# Side-chain swaps in a nanobody modelled against a SnoaL-like protein

The target is a SnoaL-like protein from Geodermatophilus, possibly a single domain of it: MTVSEQHDPVAAYGAAWLATDEQDRRALLARAWAPDGVYCDPLDLVTGREALAAHIAATQASLAGGRVEVTGEPTRHHDSALFHWRITDASGATVLTGLDVVQFDDAGRIRRLTGFFDDAPAAS

The starting binder is a nanobody, numbered sequentially along its chain rather than by an antibody scheme: QVQLQESGGGLVQAGGSLRLSCAASGSISSHRMWGWYRQAPGKQREFVAISVLGRRRIAGSVKGRFTISRDNAKNTVYLQMNSLEPEDTAVYYCNVLPSSKVYWGQGTQVTVSA

Folding the sequences together gives this model.
Amino acid sequence: MTVSEQHDPVAAYGAAWLATDEQDRRALLARAWAPDGVYCDPLDLVTGREALAAHIAATQASLAGGRVEVTGEPTRHHDSALFHWRITDASGATVLTGLDVVQFDDAGRIRRLTGFFDDAPAAS
Amino acid sequence: QVQLQESGGGLVQAGGSLRLSCAASGSISSHRMWGWYRQAPGKQREFVAISVLGRRRIAGSVKGRFTISRDNAKNTVYLQMNSLEPEDTAVYYCNVLPSSKVYWGQGTQVTVSA
């Protein structure tokens, strides 16, 4: 991991989804997320770091040992980035995938995240 | 607040079928994520199936044997389990994830005898 990757807000955001300690998660979100940043996906709209930390913890609890991981490299231009993600269960089996579009503030933190779920996997 | 109650578990011979139900009290939006998980003694709770936004995912270990469905009018999600094997023996839990709090049911025991 390079020094520039450690300061990357998308990498810090992804690390917050992997953190299991609440203090670590809060520290990562303080680096990645604007204080009044908005998280929006098809199920929920959540504002601020504390509400987002609670949302992440509840999602982790619902997965019972699963993981939410940013996958691949973000595509970036101007104040925006797009990245893909994957949810796996404790055995590593894919539960859900999707993508997020984020917009950064002048300090380089995510001020808005808009998430989308991928279509269902091939018909099962 | 949402409260969840699983039902439909029991003892069944290998090759048999069971249908689990998870009924919710309180208001549930049709776009919520519902999940089924199971936990055998001494093992971690593992993913079985989810239903979200009209989409379904089924764990690979039970794909082709288990099906998730939902009845929004009854605030109920179902797990149809066919061709049961002894390895399917576990307590089955449902959950639902609203915004920032997950709700779990109490679980229902499924026991598959050889």
């Amino acid at each position: 991991m390079t020094v520039s990757e450690q300061h990357d807000p998308v990498a810090a955001y992804g690390a917050a989804w992997l953190a299991t300690d609440e203090q670590d998660r809060r520290a990562l979100l303080a680096r990645a997320w604007a204080p009044d940043g908005v998280y929006c996906d098809p199920l929920d709209l959540v504002t601020g770091r504390e509400a987002l930390a609670a949302h992440i913890a509840a999602t982790q609890a619902s997965l019972a040992g699963g993981r939410v991981e940013v996958t691949g490299e973000p595509t970036r231009h101007h104040d925006s980035a797009l990245f893909h993600w994957r949810i796996t269960d404790a055995s590593g089996a894919t539960v859900l995938t999707g993508l997020d579009v984020v917009q950064f503030d002048d300090a380089g933190r995510i001020r808005r995240l808009t998430g989308f779920f991928d279509d269902a996997p091939a018909a099962s | 607040q949402v409260q969840l109650q699983e039902s439909g578990g029991g003892l069944v011979q290998a090759g048999g079928s069971l249908r689990l139900s998870c009924a919710a009290s309180g208001s549930i939006s049709s776009h919520r994520m519902w999940g089924w998980y199971r936990q055998a003694p001494g093992k971690q709770r593992e993913f079985v199936a989810i239903s979200v936004l009209g989409r379904r995912r089924i764990a690979g270990s039970v794909k082709g044997r288990f099906t998730i469905s939902r009845d929004n009018a009854k605030n109920t999600v179902y797990l149809q389990m066919n061709s049961l094997e002894p390895e399917d023996t576990a307590v089955y839990y449902c959950n639902v994830l609203p915004s920032s709090k997950v709700y779990w049911g109490q679980g229902t025991q499924v026991t598959v005898s050889a």

Nothing was measured in the laboratory; every structure and every verdict on a swap is a computed prediction.

Round 1. The binder receives lysine in place of Leu97, a CDR3 residue that rests against Ala58 and Thr59 of a target helix. The swap is predicted to destabilize the complex, and the starting design remains the current lead. The variant has no reliable placement on the target. Leucine offers a nonpolar surface to the methyl groups of these helix residues, and a charged amine is probably a poor substitute there.

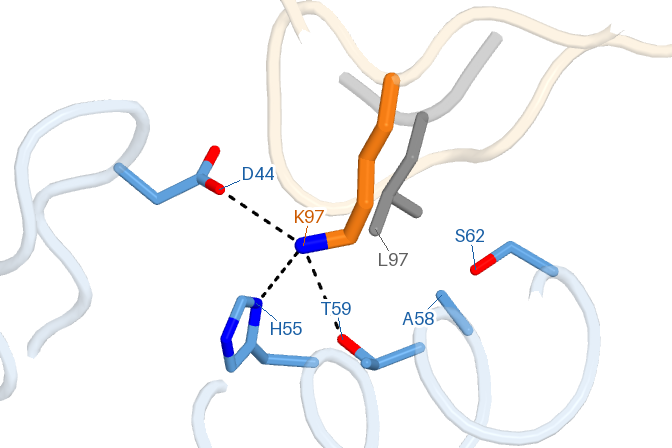
Lysine in place of binder Leu97 near target His55, Ala58, Thr59 and Ser62, with the old side chain gray, the new one orange and target residues blue. Throughout, dashed lines are the polar contacts of just the one model drawn; only those that persist from model to model count as bonds in the text.

Round 2. Glycine goes in place of Ser99 in CDR3, whose backbone hydrogen-bonds to target Asp44 and His55. This variant scores below the current lead and is set aside. Its binding geometry cannot be modelled with confidence. Glycine retains the backbone groups that made those bonds, so the likelier cost is added flexibility, which would make the loop harder to hold in shape.

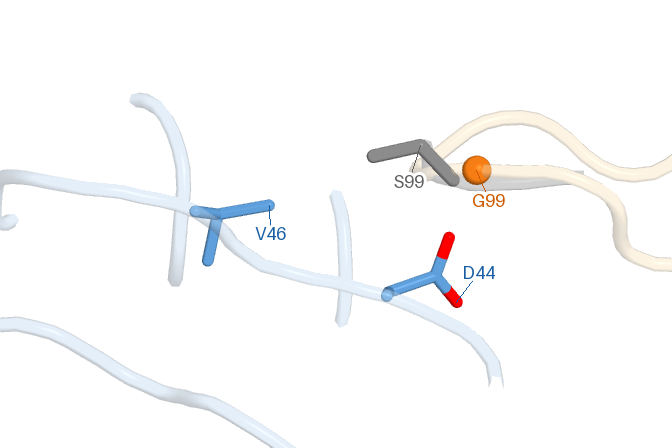
Glycine in place of binder Ser99, with target Asp44 and Val46.

Round 3. CDR1 takes arginine in place of His31, which lies against Leu43 in a target loop. The swap is predicted to stabilize the complex, and the variant becomes the current lead. Arg31 hydrogen-bonds to the backbone of target Pro42, plausibly because its long side chain can bring a donor to the carbonyl. Elsewhere, binder Trp104 gains a hydrogen bond to the backbone of target Ala61 and binder Val52 loses contact with Leu43, so a small shift of the whole interface may contribute.

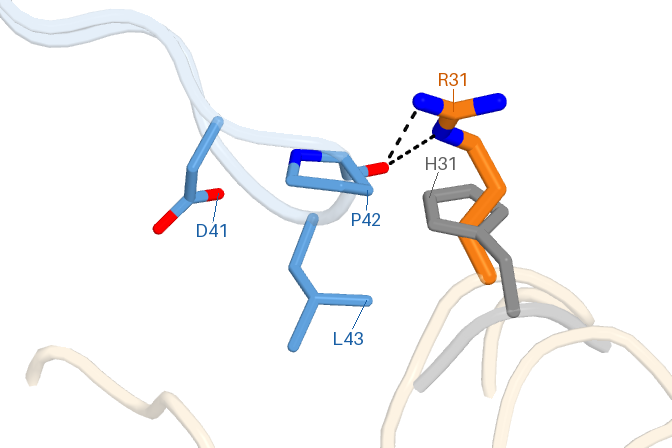
Arginine in place of binder His31, with target Asp41, Pro42 and Leu43.

Round 4. Methionine is tried in place of binder Ser99, which in the current lead only grazes target Ala58. Predicted stability is essentially unchanged, and serine is kept. Met99 makes the same marginal contact. The position appears to tolerate a larger side chain without using it, consistent with the glycine result reflecting loop flexibility.

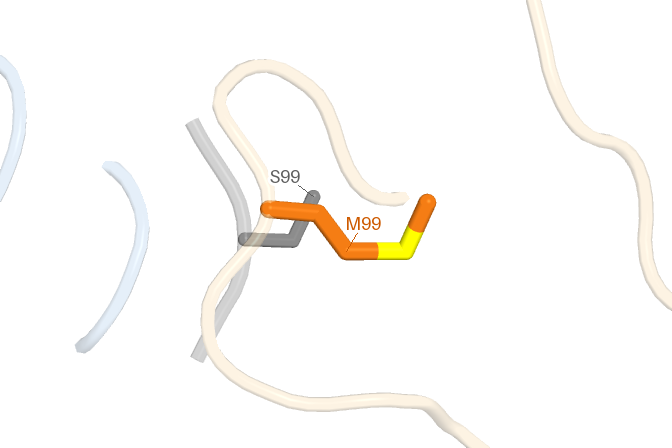
Methionine in place of binder Ser99, with no target residue near enough to be drawn.

Round 5. The binder takes tryptophan in place of Arg57, histidine in place of Asn95 and proline in place of Leu97. Arg57, in CDR2, touches target Val95; in CDR3, Asn95 hydrogen-bonds to the backbone of target Ser62, and Leu97 contacts Thr59 and Ser62. The combination scores far below the current lead and is dropped. No dependable complex emerges, and the effects cannot be separated. Proline could distort CDR3, histidine could miss the backbone bond, and tryptophan could crowd the target strand.

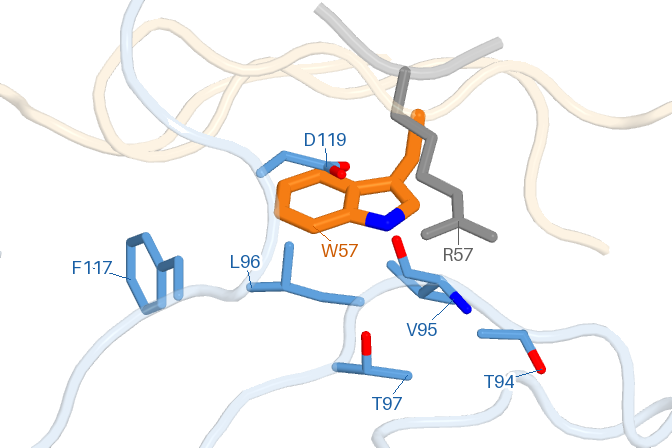
Tryptophan in place of binder Arg57, overlaid on the current lead's pose, with target Thr94, Val95, Leu96, Phe117 and Asp119.

Round 6. Alanine is put in place of Gly54, a CDR2 residue with no persistent target contact. The variant scores level with the current lead, which stays. Ala54 is likewise out of steady contact, so its methyl group seems to have nothing to engage. The bond from binder Trp104 to target Ala61 disappears without evident cost.

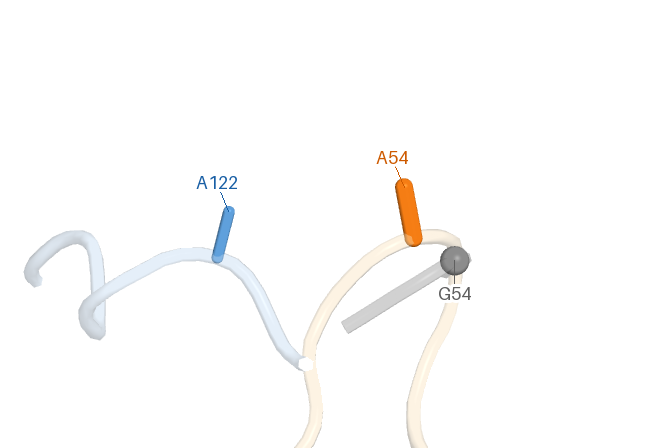
Alanine in place of binder Gly54, with target Ala122.

Round 7. The binder swaps are isoleucine in place of Leu53, tyrosine in place of Gly54 and tyrosine in place of Asn95. Leu53, in CDR2, sits against target Pro42 and Phe117, Gly54 has no regular partner, and Asn95 bonds to the backbone of target Ser62. Together they are predicted to destabilize the complex severely, and none is retained. The variant finds no well-defined position on the target. Either tyrosine might be too large for a site that held a small residue, but this round cannot assign the loss.

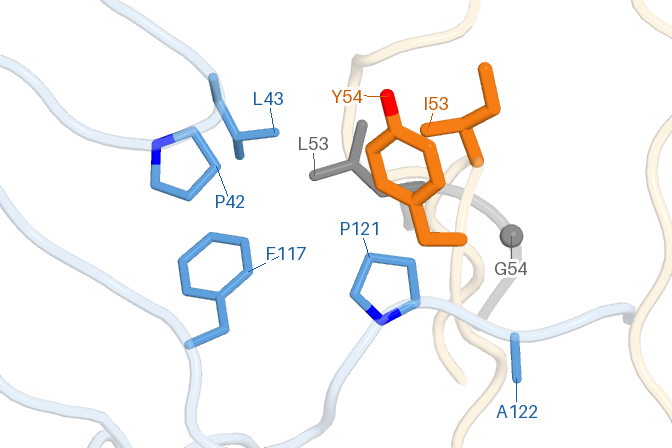
Isoleucine in place of binder Leu53 and tyrosine in place of Gly54, overlaid on the current lead's pose, with target Pro42, Leu43, Phe117, Pro121 and Ala122.

Round 8. Isoleucine in place of binder Leu53, the neighbor of target Pro42 and Phe117, is now tested alone. There is no appreciable predicted effect, and leucine stays. Ile53 holds on to Pro42 but not Phe117, and binder Trp104 again loses its bond to Ala61. A similarly sized hydrophobic residue apparently suffices, which points to one or both tyrosines as the main problem in round 7.

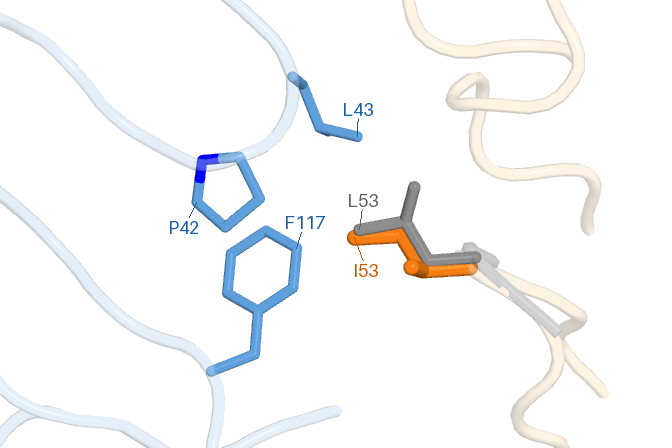
Isoleucine in place of binder Leu53, with target Pro42, Leu43 and Phe117.

Round 9. This variant has phenylalanine in place of Arg31, alanine in place of Leu53 and alanine in place of Gly54. In the current lead, Arg31 bonds to the backbone of target Pro42, Leu53 covers Pro42 and Phe117, and Gly54 touches nothing consistently. The result falls far below the current lead and is not carried forward. No credible binding mode is found. Ala54 was neutral alone, so suspicion falls on the other swaps, which remove a hydrogen-bond donor and nonpolar bulk from around Pro42.

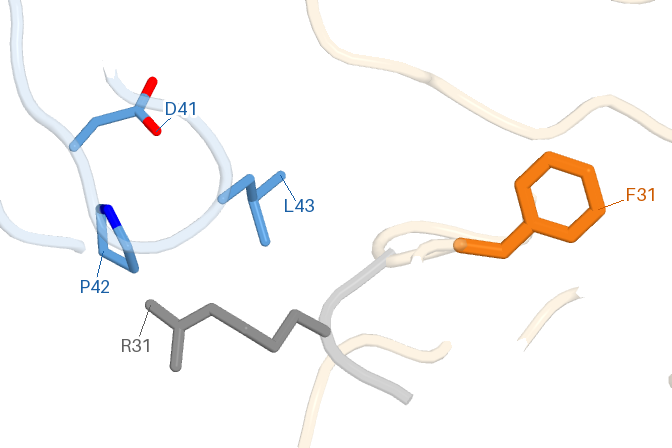
Phenylalanine in place of binder Arg31, overlaid on the current lead's pose, with target Asp41, Pro42 and Leu43.

Round 10. CDR3 receives phenylalanine in place of Val102, which meets the target helix at Ala58 and Ser62. The complex is predicted to be destabilized, so the current lead stands. Phe102 contacts Ala61 and Ser62, while binder Trp104 loses both its bond to Ala61 and its contact with Ala64. The ring may be too bulky to let this part of the nanobody lie close to the helix.

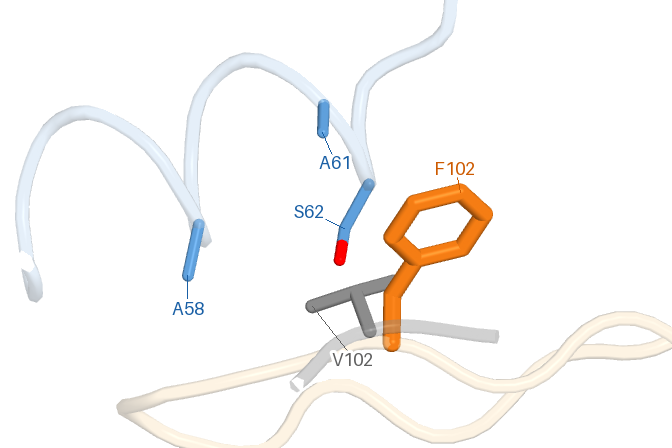
Phenylalanine in place of binder Val102, with target Ala58, Ala61 and Ser62.

Round 11. The same site takes alanine in place of Val102, again replacing the side chain that touches target Ala58 and Ser62. Scoring above the current lead, this variant succeeds it and carries both Arg31 and Ala102. Ala102 rests on target Ala61, and binder Arg57 gains contact with target Leu96. With alanine ahead of valine and valine ahead of phenylalanine, a small side chain probably lets the binder seat better against the helix.

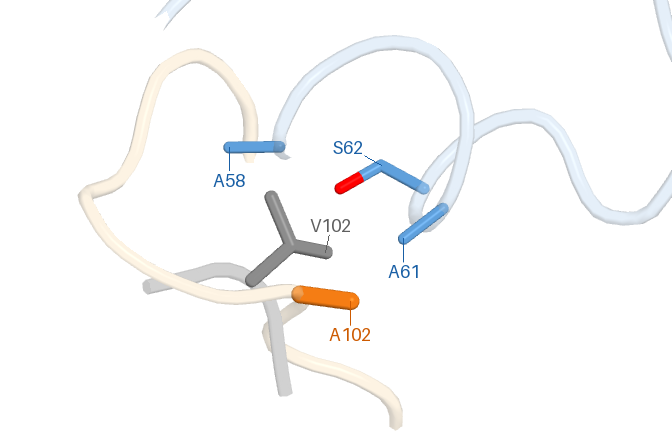
Alanine in place of binder Val102, with target Ala58, Ala61 and Ser62.

Round 12. The binder is given glutamate in place of Arg32, valine in place of Ile50 and glutamate in place of Arg55. Arg32, in CDR1, just brushes target Leu43; in CDR2, Ile50 lies on target Val95 and Arg55 forms a salt bridge with Asp119. A large destabilization is predicted, and the swaps are discarded. The model gives no trustworthy pose. Reversing both charges near a surface bearing Asp44, Asp118 and Asp119 could cause repulsion, although the shorter side chain at position 50 may also matter.

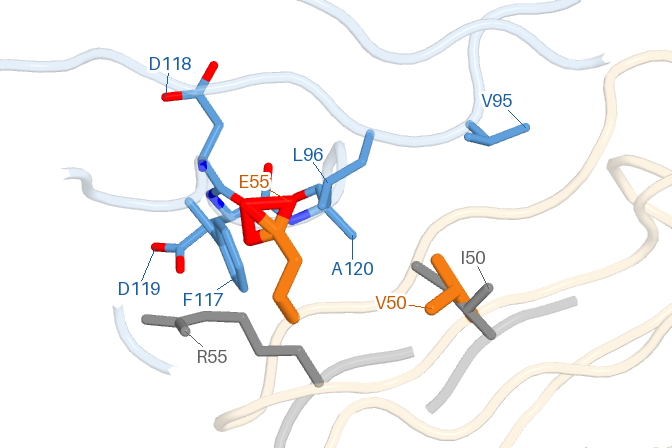
Glutamate in place of binder Arg55 and valine in place of Ile50, with target Val95, Leu96, Phe117, Asp118, Asp119 and Ala120.

Round 13. Isoleucine is introduced in place of binder Arg55, the salt-bridge partner of target Asp119. The variant scores below the current lead, which keeps its arginine. Ile55 leans on target Phe117, and binder Pro98 picks up a contact with target His55. With the rest of the binder unchanged, the new nonpolar contact seems not to repay the lost charge pair.

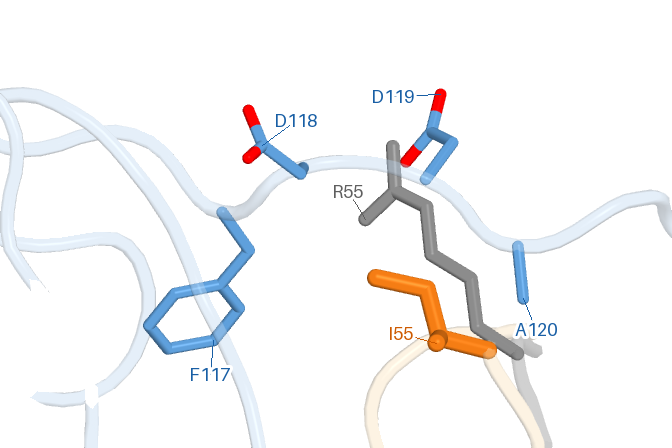
Isoleucine in place of binder Arg55, with target Phe117, Asp118, Asp119 and Ala120.

Round 14. Asparagine goes in place of binder Arg57, which now hydrogen-bonds to the backbone of target Val95 and lies along Val95 and Leu96. The prediction hardly moves, and arginine is retained. Asn57 preserves the backbone bond but gives up the packing, suggesting that hydrogen bonding matters more here than length or charge.

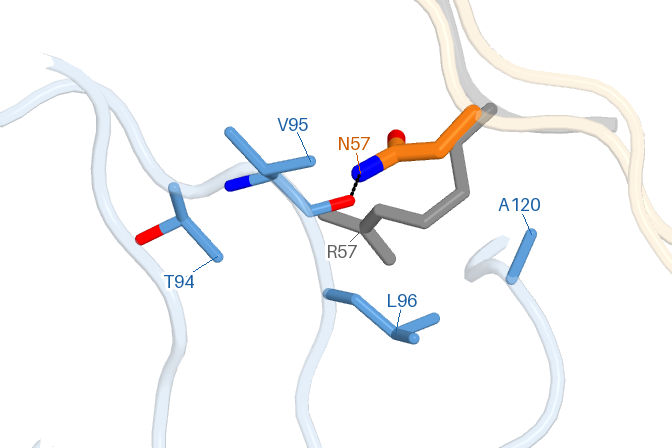
Asparagine in place of binder Arg57, with target Thr94, Val95, Leu96 and Ala120.

Round 15. The binder takes isoleucine in place of Arg55, valine in place of Pro98 and asparagine in place of Ser99. Arg55 pairs with target Asp119, Pro98 in CDR3 contacts target Leu43 and Asp44, and Ser99 skims Ala58 and Ser62. The set is predicted to stabilize the complex greatly, and all three swaps enter the current lead. Ile55 lies against target Phe117 and Asp119, Val98 has no lasting contact, and Asn99 only grazes Asp44. Binder Tyr37 gains target Leu63, binder Leu97 regains Ala58, and binder Arg57 trades its backbone bond to Val95 for one to Asp118. Because Ile55 alone was unfavorable, the gain appears to need one or both CDR3 swaps. Their own contacts do not explain it; replacing the proline may let the loop and the whole binder settle differently.

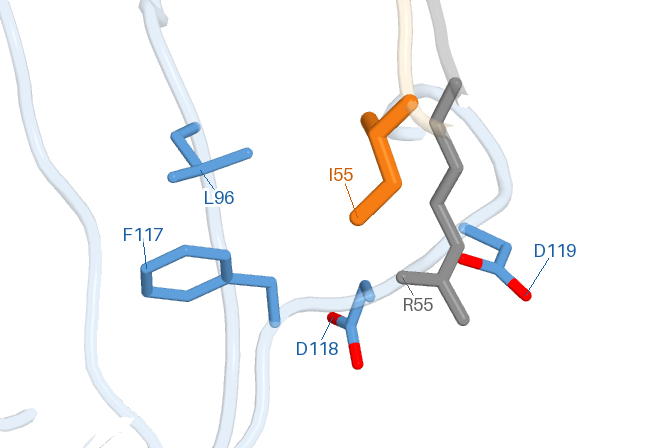
Isoleucine in place of binder Arg55, with target Leu96, Phe117, Asp118 and Asp119.

Round 16. Asparagine in place of binder Arg57 is tested in the new background, where the arginine bonds to the backbone of target Asp118, Asp119 and Ala120 and contacts Leu96, Ala120 and Pro121. The variant scores on a par with the current lead and is not adopted. Asn57 bonds instead to the backbone of target Thr94 and Val95. The target seems to offer alternative backbone partners to long and short polar side chains.

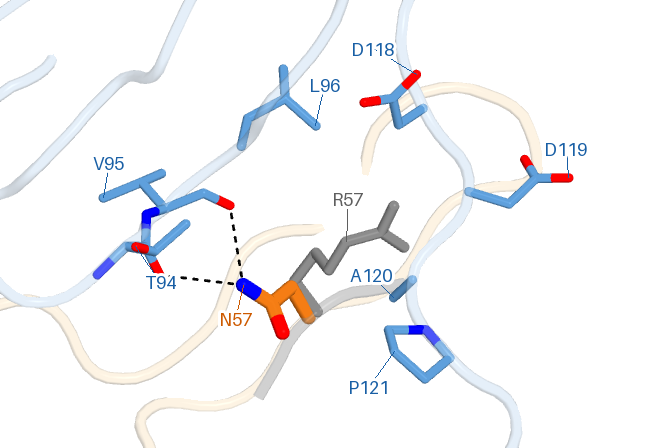
Asparagine in place of binder Arg57, with target Thr94, Val95, Leu96, Asp118, Asp119, Ala120 and Pro121.

The best design overall comes from round 15 and carries Arg31, Ile55, Val98, Asn99 and Ala102. It scores far above the starting design, and its interface is predicted with confidence.

Its sequence is: QVQLQESGGGLVQAGGSLRLSCAASGSISSRRMWGWYRQAPGKQREFVAISVLGIRRIAGSVKGRFTISRDNAKNTVYLQMNSLEPEDTAVYYCNVLVNSKAYWGQGTQVTVSA

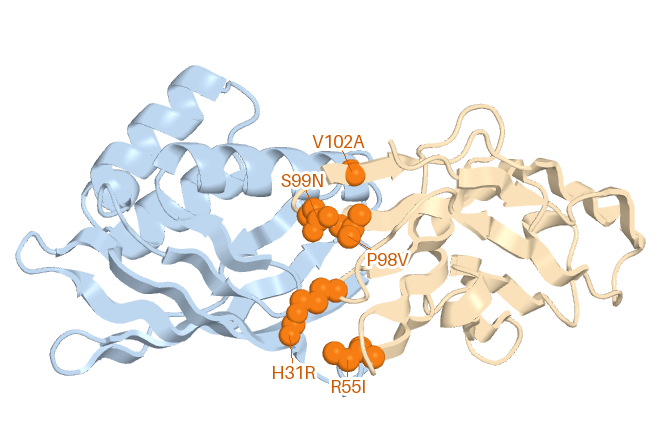
The final complex, with the target pale blue, the binder pale orange and the side chains that differ from the start as orange spheres.

Along the target helix from Ala58 to Leu63, the predictions favor a close fit, with nonpolar leucine at binder position 97 and a small residue at 102. Binder Asn95 and Trp104 bond to the target backbone here, and Tyr37 touches Leu63. Both variants that replaced Asn95 fared badly, though neither isolates it. Nearby, binder Ser100 hydrogen-bonds to target Asp44 and His55 in the final model, but was never varied.

Around target Pro42, Leu43 and Phe117, the predictions favor arginine at binder position 31 as a donor to the backbone, and leucine or isoleucine at 53, alongside Val52. Binder Phe47 and Ile50 cover target Val95, while position 57 accepts arginine or asparagine, either of which can bond to the target backbone. At position 55, arginine is preferred with the original CDR3, and isoleucine succeeds only in company with Val98 and Asn99.

The predictions disfavor lysine at binder position 97, glycine at 99, which otherwise tolerates varied side chains, and phenylalanine at 102. On the weaker evidence of combined swaps, they also argue against acidic residues at 32 and 55, large rings at 54, 57 and 95, proline at 97, and stripping away the binder's contacts around target Pro42.